Our target is a STAS domain-containing protein, with this sequence: MAARKAAEATLKLSPVLDLNEASALHGKLMTLRGAPLSVDASEVERIGALCAQVLMAGAKSWEEDGKPFGFARVSDAFDKTMKLIGVDIDHLLPKEMQK

We start from this antibody Fv, numbered sequentially along each chain: VH: EVQLVESGGGLVQPGGSLRLSCAASGFPLDTQDMNWVRQAPGKGLEWVGEIDVFLYIITTHYAESVKGRFTISRDDSKNSLYLQMNSLKTEDTAVYYCARLPTEITLSPDPASDIDPWGQGTTVTVSS VL: DIVMTQTPLSLSVTPGQPASISCKSSQSLLAPYGITMLNWVLQKPGQSPQRLIYEASNRDSGVPDRFSGSGSGTDFTLKISRVEAEDVGVYYCMQTYDYPTFGQGTKLEIK

This is the structural model for those sequences.
């Protein structure tokens, strides 16, 4: 009875993901847990280490659930920051963006 | 500005073929679920089919009335969506719209900034 | 297919008065996580359709607050608290719980 489209979810990230946004981001991930998830990071201008950790902990939780988790798009700022802090997201990106 | 513009409509005989185009601007199509919806003269809206993208997987689905006759595709380099219509019937006479429909659950920090556009439509007439 | 049934199919309203349109689905539109996949679309004369309401009760950007959506499960309502001349057109409910289907449409006219 579950419709395929209604079971899939998208989370669109705020332009600024600093310390103040970490709790809200975690709450949104918990709301969506259990569904295949596409994260849209295309508008991110800044992301802090805590929010990055929240996202990666989320990705691990989805992996443990056996559910897909990935980034549909990432901004240049997002990609550069994740590389700077040593967080490998390549396996969570679209094929065109994997290097 | 987000915009969808359909083209390729016209007059065609039963059994004929026609290809509709939908050019998108203001947003990229390559990560979007896109739909074709039609409206017969004086009638309501009818979903025709979709091209769906989720986590790198592209799939297509069609209404039973067009399955096997219509094919949806897209060309990401032209940011365009297509509807190939074969074996056309008089019942296929309609205005055809491309649209982004709210077909998945989305959590957004500003839901009011997310738009689900419809194009202006292109007319297909199937007549002898 | 999920059948969507609208009532009334036609509505004639004096400007400034309220209007109410009912939509019933043949099955529940409640998706996982408590989200209802019911939408309202307006097609003004000579125009393409435009979204008004998503997730049963959320107004789209730029939609006046005189439009409100409500309902759950299988029974949904679109209300216009004070009808204006620009509100003329055909209103459709559309479910996106499964592959989309539309109600028959409700034509709103000013009398």
């Amino acid at each position: 009875m579950a419709a395929r489209k209604a079971a899939e979810a998208t989370l669109k990230l705020s332009p600024v993901l600093d310390l103040n946004e970490a709790s809200a981001l975690h709450g949104k991930l918990m709301t969506l847990r259990g569904a295949p998830l596409s994260v849209d990071a295309s508008e991110v201008e800044r992301i802090g280490a805590l929010c990055a950790q929240v996202l990666m902990a989320g990705a691990k939780s989805w992996e443990e659930d056996g559910k897909p988790f990935g980034f549909a798009r990432v901004s240049d700022a997002f990609d550069k920051t994740m590389k700077l802090i040593g967080v490998d997201i390549d396996h969570l990106l679209p094929k065109e963006m994997q290097k | 500005e987000v915009q969808l513009v359909e083209s390729g409509g016209g007059l065609v005989q039963p059994g004929g073929s026609l290809r509709l185009s939908c050019a998108a601007s203001g947003f990229p199509l390559d990560t979007q679920d896109m739909n074709w919806v039609r409206q017969a003269p004086g009638k309501g809206l009818e979903w025709v089919g979709e091209i769906d993208v989720f986590l790198y997987i592209i799939t297509t689905h069609y209404a039973e009335s067009v399955k096997g006759r219509f094919t949806i595709s897209r060309d990401d380099s032209k940011n365009s969506l297509y509807l190939q219509m074969n074996s056309l019937k008089t019942e296929d006479t309609a205005v055809y719209y491309c649209a982004r429909l709210p077909t998945e659950i989305t959590l957004s920090p500003d839901p009011a900034s997310d738009i689900d556009p419809w194009g202006q439509g292109t007319t297909v007439t199937v007549s002898s | 297919d999920i059948v969507m049934t609208q009532t009334p199919l036609s509505l004639s309203v004096t400007p400034g008065q309220p209007a109410s349109i009912s939509c019933k689905s043949s099955q529940s539109l409640l998706a996982p996580y408590g989200i209802t996949m019911l939408n309202w679309v307006l097609q003004k004369p000579g125009q393409s359709p435009q979204r008004l309401i998503y997730e049963a009760s959320n107004r789209d950007s730029g939609v006046p607050d005189r439009f409100s959506g409500s309902g759950s499960g299988t029974d949904f309502t679109l209300k216009i608290s004070r009808v204006e001349a620009e509100d003329v057109g055909v209103y459709y409910c559309m479910q996106t719980y499964d592959y989309p289907t539309f109600g028959q449409g409700t034509k709103l006219e000013i009398k």

The structures here are computed rather than measured, so take every effect on binding as a prediction.

The binder with heavy Glu50→Asp should bind the target about as avidly as the starting design. Heavy Glu50, in CDR-H2, lies against target Lys5 and forms a salt bridge with it. Aspartate keeps the charge but is one carbon shorter, and it makes no lasting contact. That particular bridge seems dispensable, but nothing is gained, so we keep the glutamate.

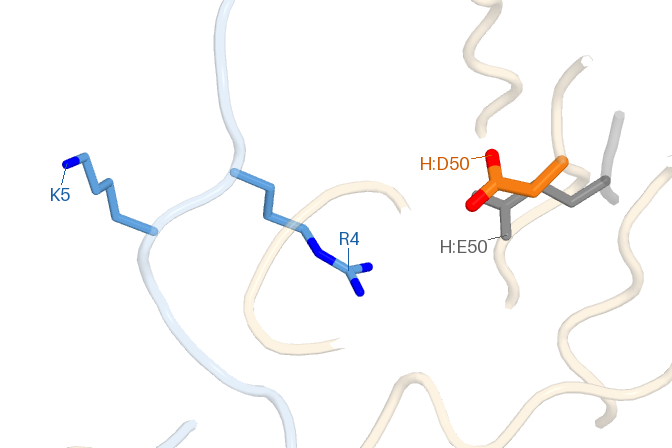
Heavy Glu50→Asp is shown with target Arg4 and Lys5, the old side chain in gray, the new one in orange and the target's residues in blue. Dashes in these pictures mark polar contacts in a single prediction; the description keeps to bonds found in a majority of the models.

Light Tyr33→Phe makes predicted binding little different. This CDR-L1 tyrosine rests on target Leu32, and without its hydroxyl the ring touches target Thr31 and Ala35 as well. In this setting the ring alone appears to be enough. We stay with the starting design.

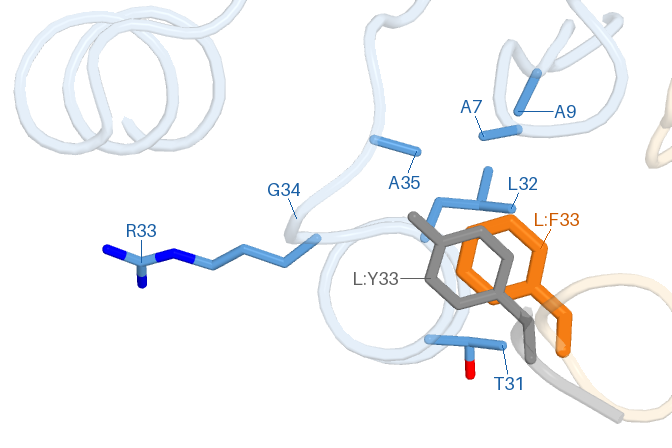
Light Tyr33→Phe is shown with target Thr31, Leu32 and Ala35.

The thing to know about heavy Leu55→Ile is that it weakens the modeled interaction. The leucine, in CDR-H2, sits against target Ser38, Pro68 and Gly70, whereas isoleucine only grazes that patch. The two are the same size and both hydrophobic, but isoleucine branches closer to the backbone, so the likely problem is shape.

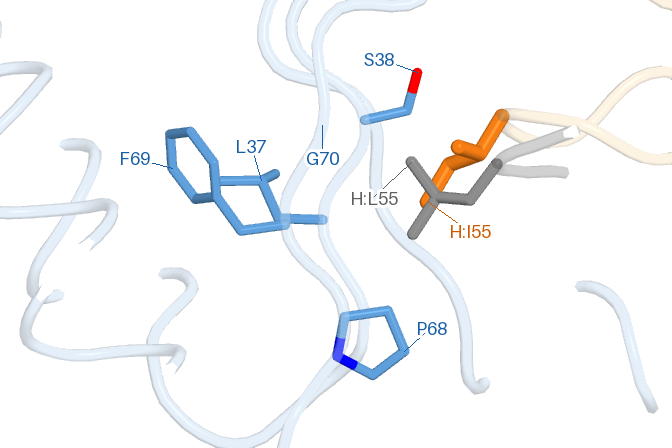
Heavy Leu55→Ile appears beside target Leu37, Ser38, Pro68 and Gly70.

The binder with heavy Glu50→Arg/Leu55→Val is expected to bind far less avidly than the starting design. It has no reliable placement on the target, so we can reason only from the old contacts. Arginine would put a positive charge near target Lys5, and valine would have less reach toward target Ser38, Pro68 and Gly70. Either change could be responsible.

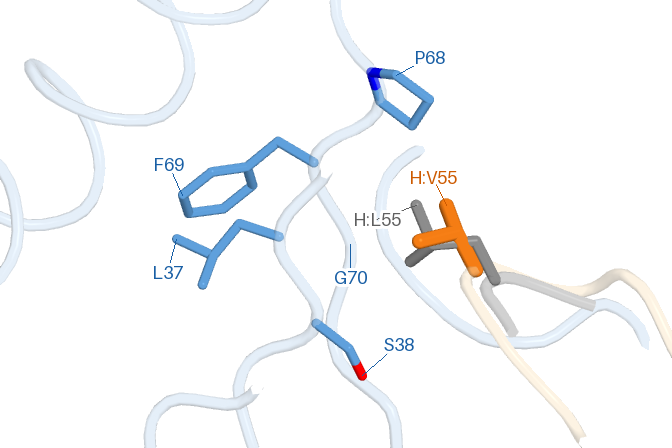
Heavy Leu55→Val is drawn with target Ser38, Pro68 and Gly70.

Heavy Glu50→Gln/Ser108→Asp makes predicted binding weaker. Again, we cannot say with confidence how the binder sits. Glutamine removes the charge that paired with target Lys5, while aspartate adds one in CDR-H3, where the serine had no steady contact. A preference for an acid at heavy position 50 would fit all three replacements, but both unfavorable ones came with a second change.

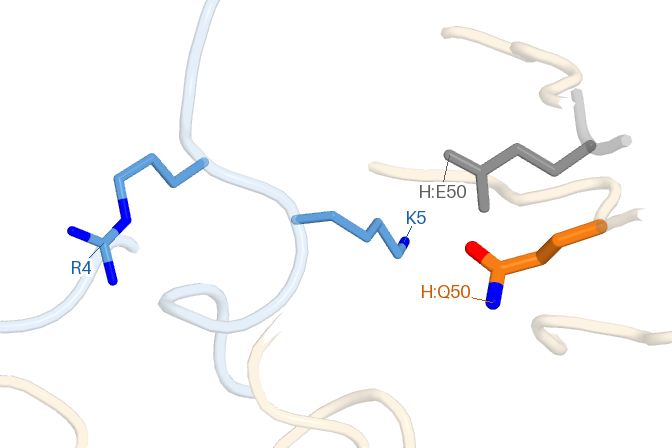
Heavy Glu50→Gln is shown near target Arg4 and Lys5.

With heavy Phe54→Asn/Leu107→Val, the point is that the computed interaction weakens. Heavy Phe54, in CDR-H2, covers target Glu8, Pro36, Leu37 and Ser38, and heavy Leu107, in CDR-H3, makes a backbone hydrogen bond to target Lys12. The new arrangement is uncertain. A small, polar asparagine may replace that ring poorly, though we cannot separate its effect from the valine's.

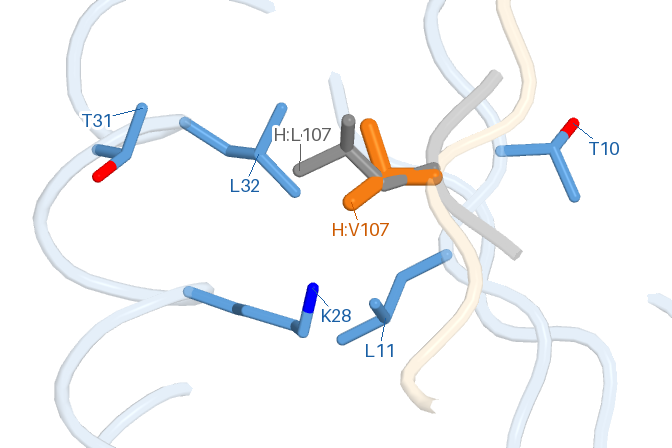
Heavy Leu107→Val appears with target Thr10, Leu11, Lys28 and Leu32.

The binder with heavy Thr31→Asp is predicted to bind about as avidly as the starting design. This CDR-H1 position trades packing against target Ala72 and Arg73 for a salt bridge to that arginine. Meanwhile, heavy Pro28 loses contact with target Arg73, and target Arg4 switches its salt bridge from heavy Asp52 to light Asp98. Gains and losses may cancel, and the starting design remains the best design so far.

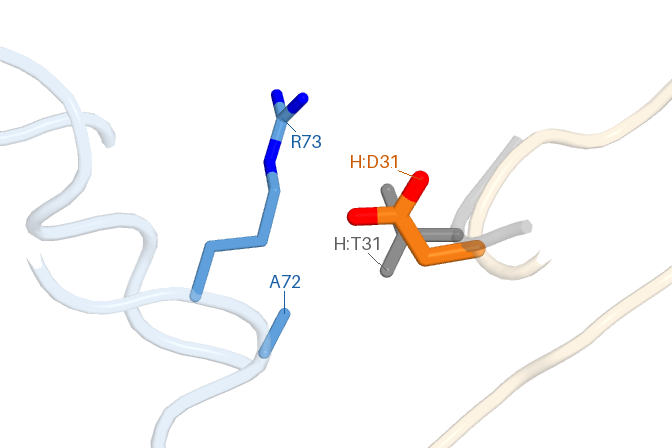
Heavy Thr31→Asp is drawn beside target Ala72 and Arg73.

Heavy Thr31→Asp/Glu104→Lys makes predicted binding stronger. Heavy Asp31 again pairs with target Arg73. In CDR-H3, the old glutamate leaned on target Thr10, while the new lysine lies along target Glu8 and forms a salt bridge with it. Elsewhere, heavy Tyr56 picks up target Ala72, heavy Leu55 lets go of target Pro68, and heavy Asp114 loses its bridge to target Lys12.

Because the aspartate alone made little difference, the gain points to the lysine, at least in this pairing. A positive charge plausibly suits the neighborhood of target Glu8 better than a negative one. We carry both changes forward.

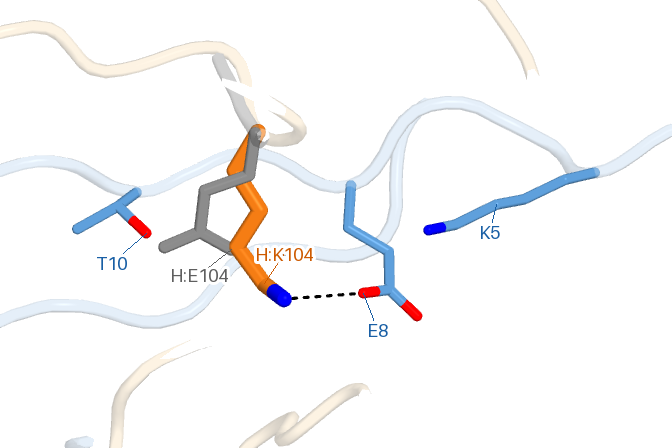
Heavy Glu104→Lys is shown with target Lys5, Glu8 and Thr10.

The thing to know about heavy Phe54→Ile/Thr106→Arg is that it greatly weakens the modeled interaction. Beforehand, the phenylalanine spans target Glu8, Pro36, Leu37, Ser38 and Pro68, and the CDR-H3 threonine touches target Thr10. Afterward, no dependable complex emerges. The branched isoleucine may fit badly, or the long, charged arginine may be hard to accommodate.

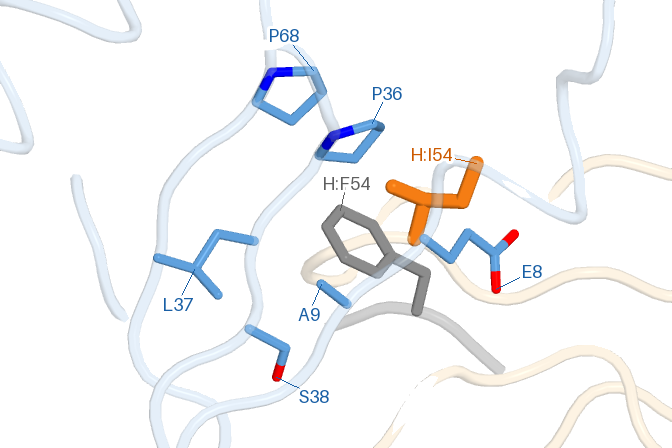
Heavy Phe54→Ile appears among target Glu8, Pro36, Leu37, Ser38 and Pro68.

The binder with heavy Phe54→Tyr/Leu107→Ser is expected to bind less avidly than the best design so far. Tyrosine keeps part of the phenylalanine's patch but loses target Leu37 and Pro68. Serine preserves the leucine's backbone hydrogen bonds to target Thr10 and Lys12, but its packing shifts from target Lys28 and Leu32 to Leu11 alone. Both changes add polarity and shed packing, so either may contribute.

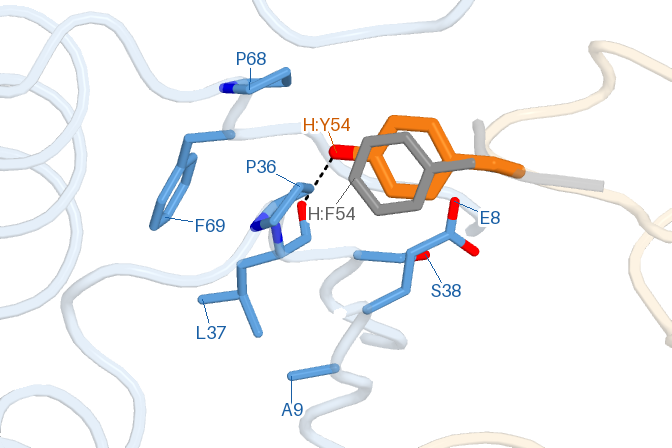
Heavy Phe54→Tyr is drawn with target Glu8, Pro36, Leu37, Ser38 and Pro68.

Light Tyr33→Phe, now made alongside heavy Asp31 and Lys104, makes predicted binding weaker. In this background the tyrosine has a hydrogen bond to the backbone of target Ala35. Phenylalanine keeps the packing against target Thr31, Leu32 and Ala35 but cannot make that bond, and a restored bridge from heavy Asp114 to target Lys12 does not compensate. Earlier there was no such bond to lose, which may be why the same change was harmless.

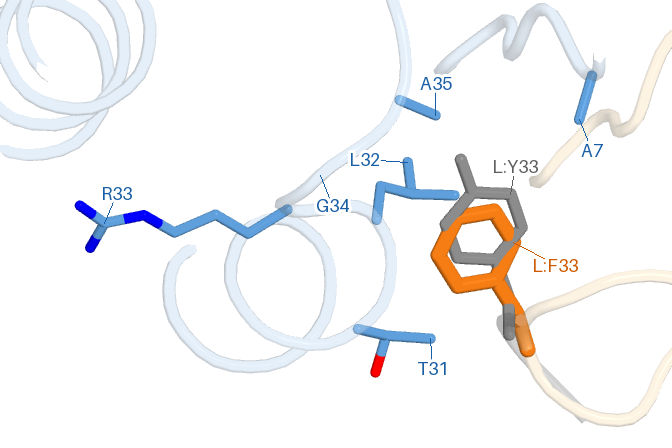
Light Tyr33→Phe appears beside target Thr31, Leu32, Gly34 and Ala35.

What matters about heavy Phe54→Met is that it strengthens the computed interaction. Methionine still touches target Glu8, Pro36, Leu37 and Ser38, though not Pro68, and heavy Thr106 loses contact with target Thr10. Those contacts do not explain the gain. Perhaps a flexible, unbranched, nonpolar chain settles onto this surface more easily than the other side chains tried. We keep the methionine.

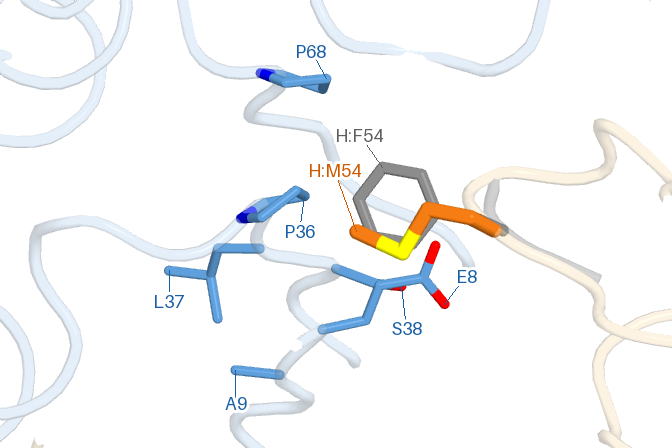
Heavy Phe54→Met is shown among target Glu8, Pro36, Leu37 and Ser38.

The binder with heavy Leu107→Ile/light Tyr97→Phe is predicted to bind more avidly than the best design so far. Isoleucine retains the backbone bonds to target Thr10 and Lys12 and the packing on target Lys28 and Leu32, and it adds target Leu11. Its branching also tends to favor the extended backbone needed to pair with a strand.

In CDR-L3, phenylalanine rests against target Arg4, where the tyrosine had no consistent contact. Heavy Asp52 also gains a salt bridge to target Lys5. We cannot divide the credit, and both changes go forward.

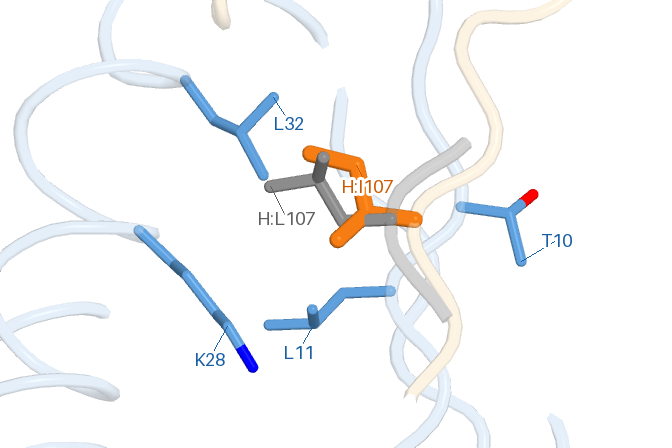
Heavy Leu107→Ile is drawn with target Thr10, Leu11, Lys28 and Leu32.

Heavy Met54→Phe/light Tyr99→Asp makes predicted binding much weaker. Phenylalanine touches the same target residues as methionine, while the CDR-L3 change swaps packing on target Lys5 for a salt bridge to target Arg4. Other contacts rearrange: heavy Glu50 also bridges to target Arg4, but heavy Ile105 loses its backbone bond to target Glu8, and heavy Tyr56 leaves target Ala72. Undoing the methionine probably costs something, and losing the light chain's ring may add to it. New salt bridges evidently do not guarantee an improvement.

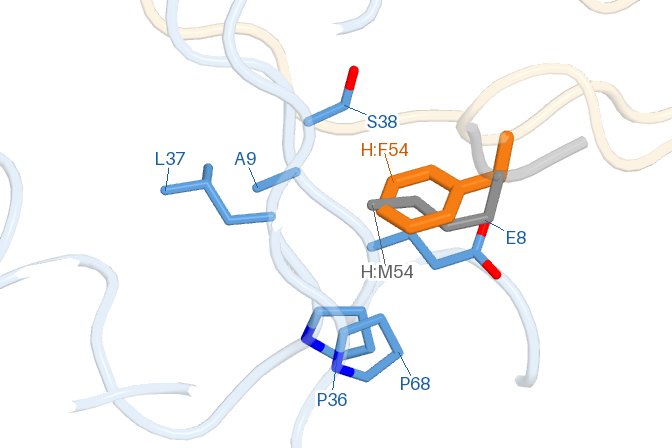
Heavy Met54→Phe appears with target Glu8, Pro36, Leu37 and Ser38.

The thing to know about light Tyr99→Phe is that it leaves the modeled interaction essentially alone. Both rings lie against target Lys5, which suggests that the hydroxyl contributes little here. With no gain from the swap, the tyrosine stays.

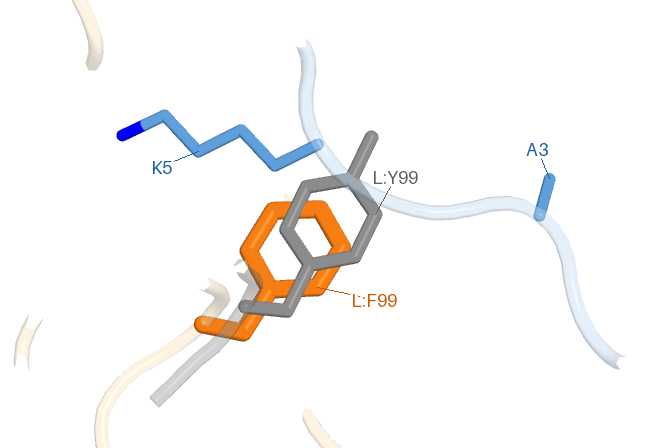
Light Tyr99→Phe is shown beside target Ala3 and Lys5.

The binder with heavy Ile105→Tyr/Ile107→Asp is expected to bind far less avidly than the best design so far. Tyrosine keeps the backbone bonds to target Glu8 and Thr10 and extends the packing from target Ala9 to Ala7 and Glu8. Aspartate forms a salt bridge with target Lys28, but its position loses both the hydrophobic packing and the backbone bonds to target Thr10 and Lys12.

The whole binder shifts, separating heavy Asp31 from target Arg73 and heavy Met54 from target Leu37. A charge at a largely nonpolar site is the natural suspect, though the bulky tyrosine may share the blame. We keep neither.

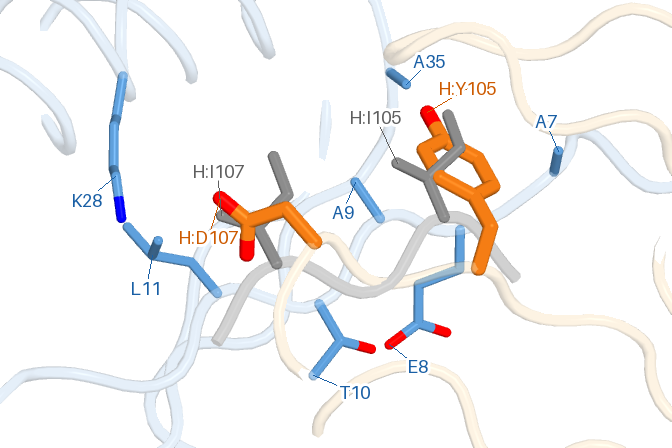
Heavy Ile105→Tyr/Ile107→Asp is drawn with target Ala7, Glu8, Ala9, Thr10, Leu11 and Lys28.

The best design overall therefore carries heavy Thr31→Asp/Phe54→Met/Glu104→Lys/Leu107→Ile and light Tyr97→Phe. It is predicted to bind far better than the starting design, with a confidently modeled interface.

Here is its sequence: VH: EVQLVESGGGLVQPGGSLRLSCAASGFPLDDQDMNWVRQAPGKGLEWVGEIDVMLYIITTHYAESVKGRFTISRDDSKNSLYLQMNSLKTEDTAVYYCARLPTKITISPDPASDIDPWGQGTTVTVSS VL: DIVMTQTPLSLSVTPGQPASISCKSSQSLLAPYGITMLNWVLQKPGQSPQRLIYEASNRDSGVPDRFSGSGSGTDFTLKISRVEAEDVGVYYCMQTFDYPTFGQGTKLEIK

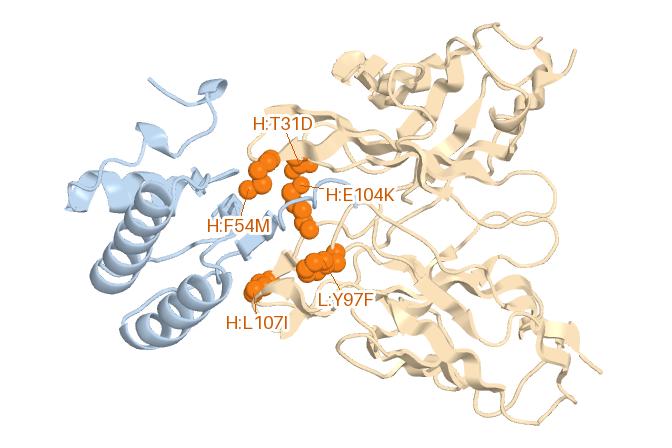
The whole final complex shows the target in pale blue, the binder in pale orange and the side chains that differ from the start as orange spheres.

So what does this target want? The predictions favor a CDR-H3 that pairs backbone to backbone with target Glu8, Thr10 and Lys12 through heavy Ile105 and Ile107, with the latter's hydrophobic side chain against target Leu11, Lys28 and Leu32. Beside it, they favor lysine at heavy 104, facing target Glu8. In CDR-H2, they favor methionine at heavy 54 and leucine at heavy 55 for the surface around target Ser38.

Around that core, the favored design presents acids to the target's basic residues: heavy Asp31 to target Arg73, and heavy Glu50 and Asp52 to target Lys5. It places aromatic rings at light 97 and 99 against target Arg4 and Lys5, and it keeps tyrosine at light 33.

The predictions argue against isoleucine at heavy 55 and, depending on the background, phenylalanine at light 33. More tentatively, since these changes came in pairs, they discourage removing the acid at heavy 50, putting polar or branched side chains at heavy 54, putting smaller or charged ones at heavy 107, and trading the ring at light 99 for a charge.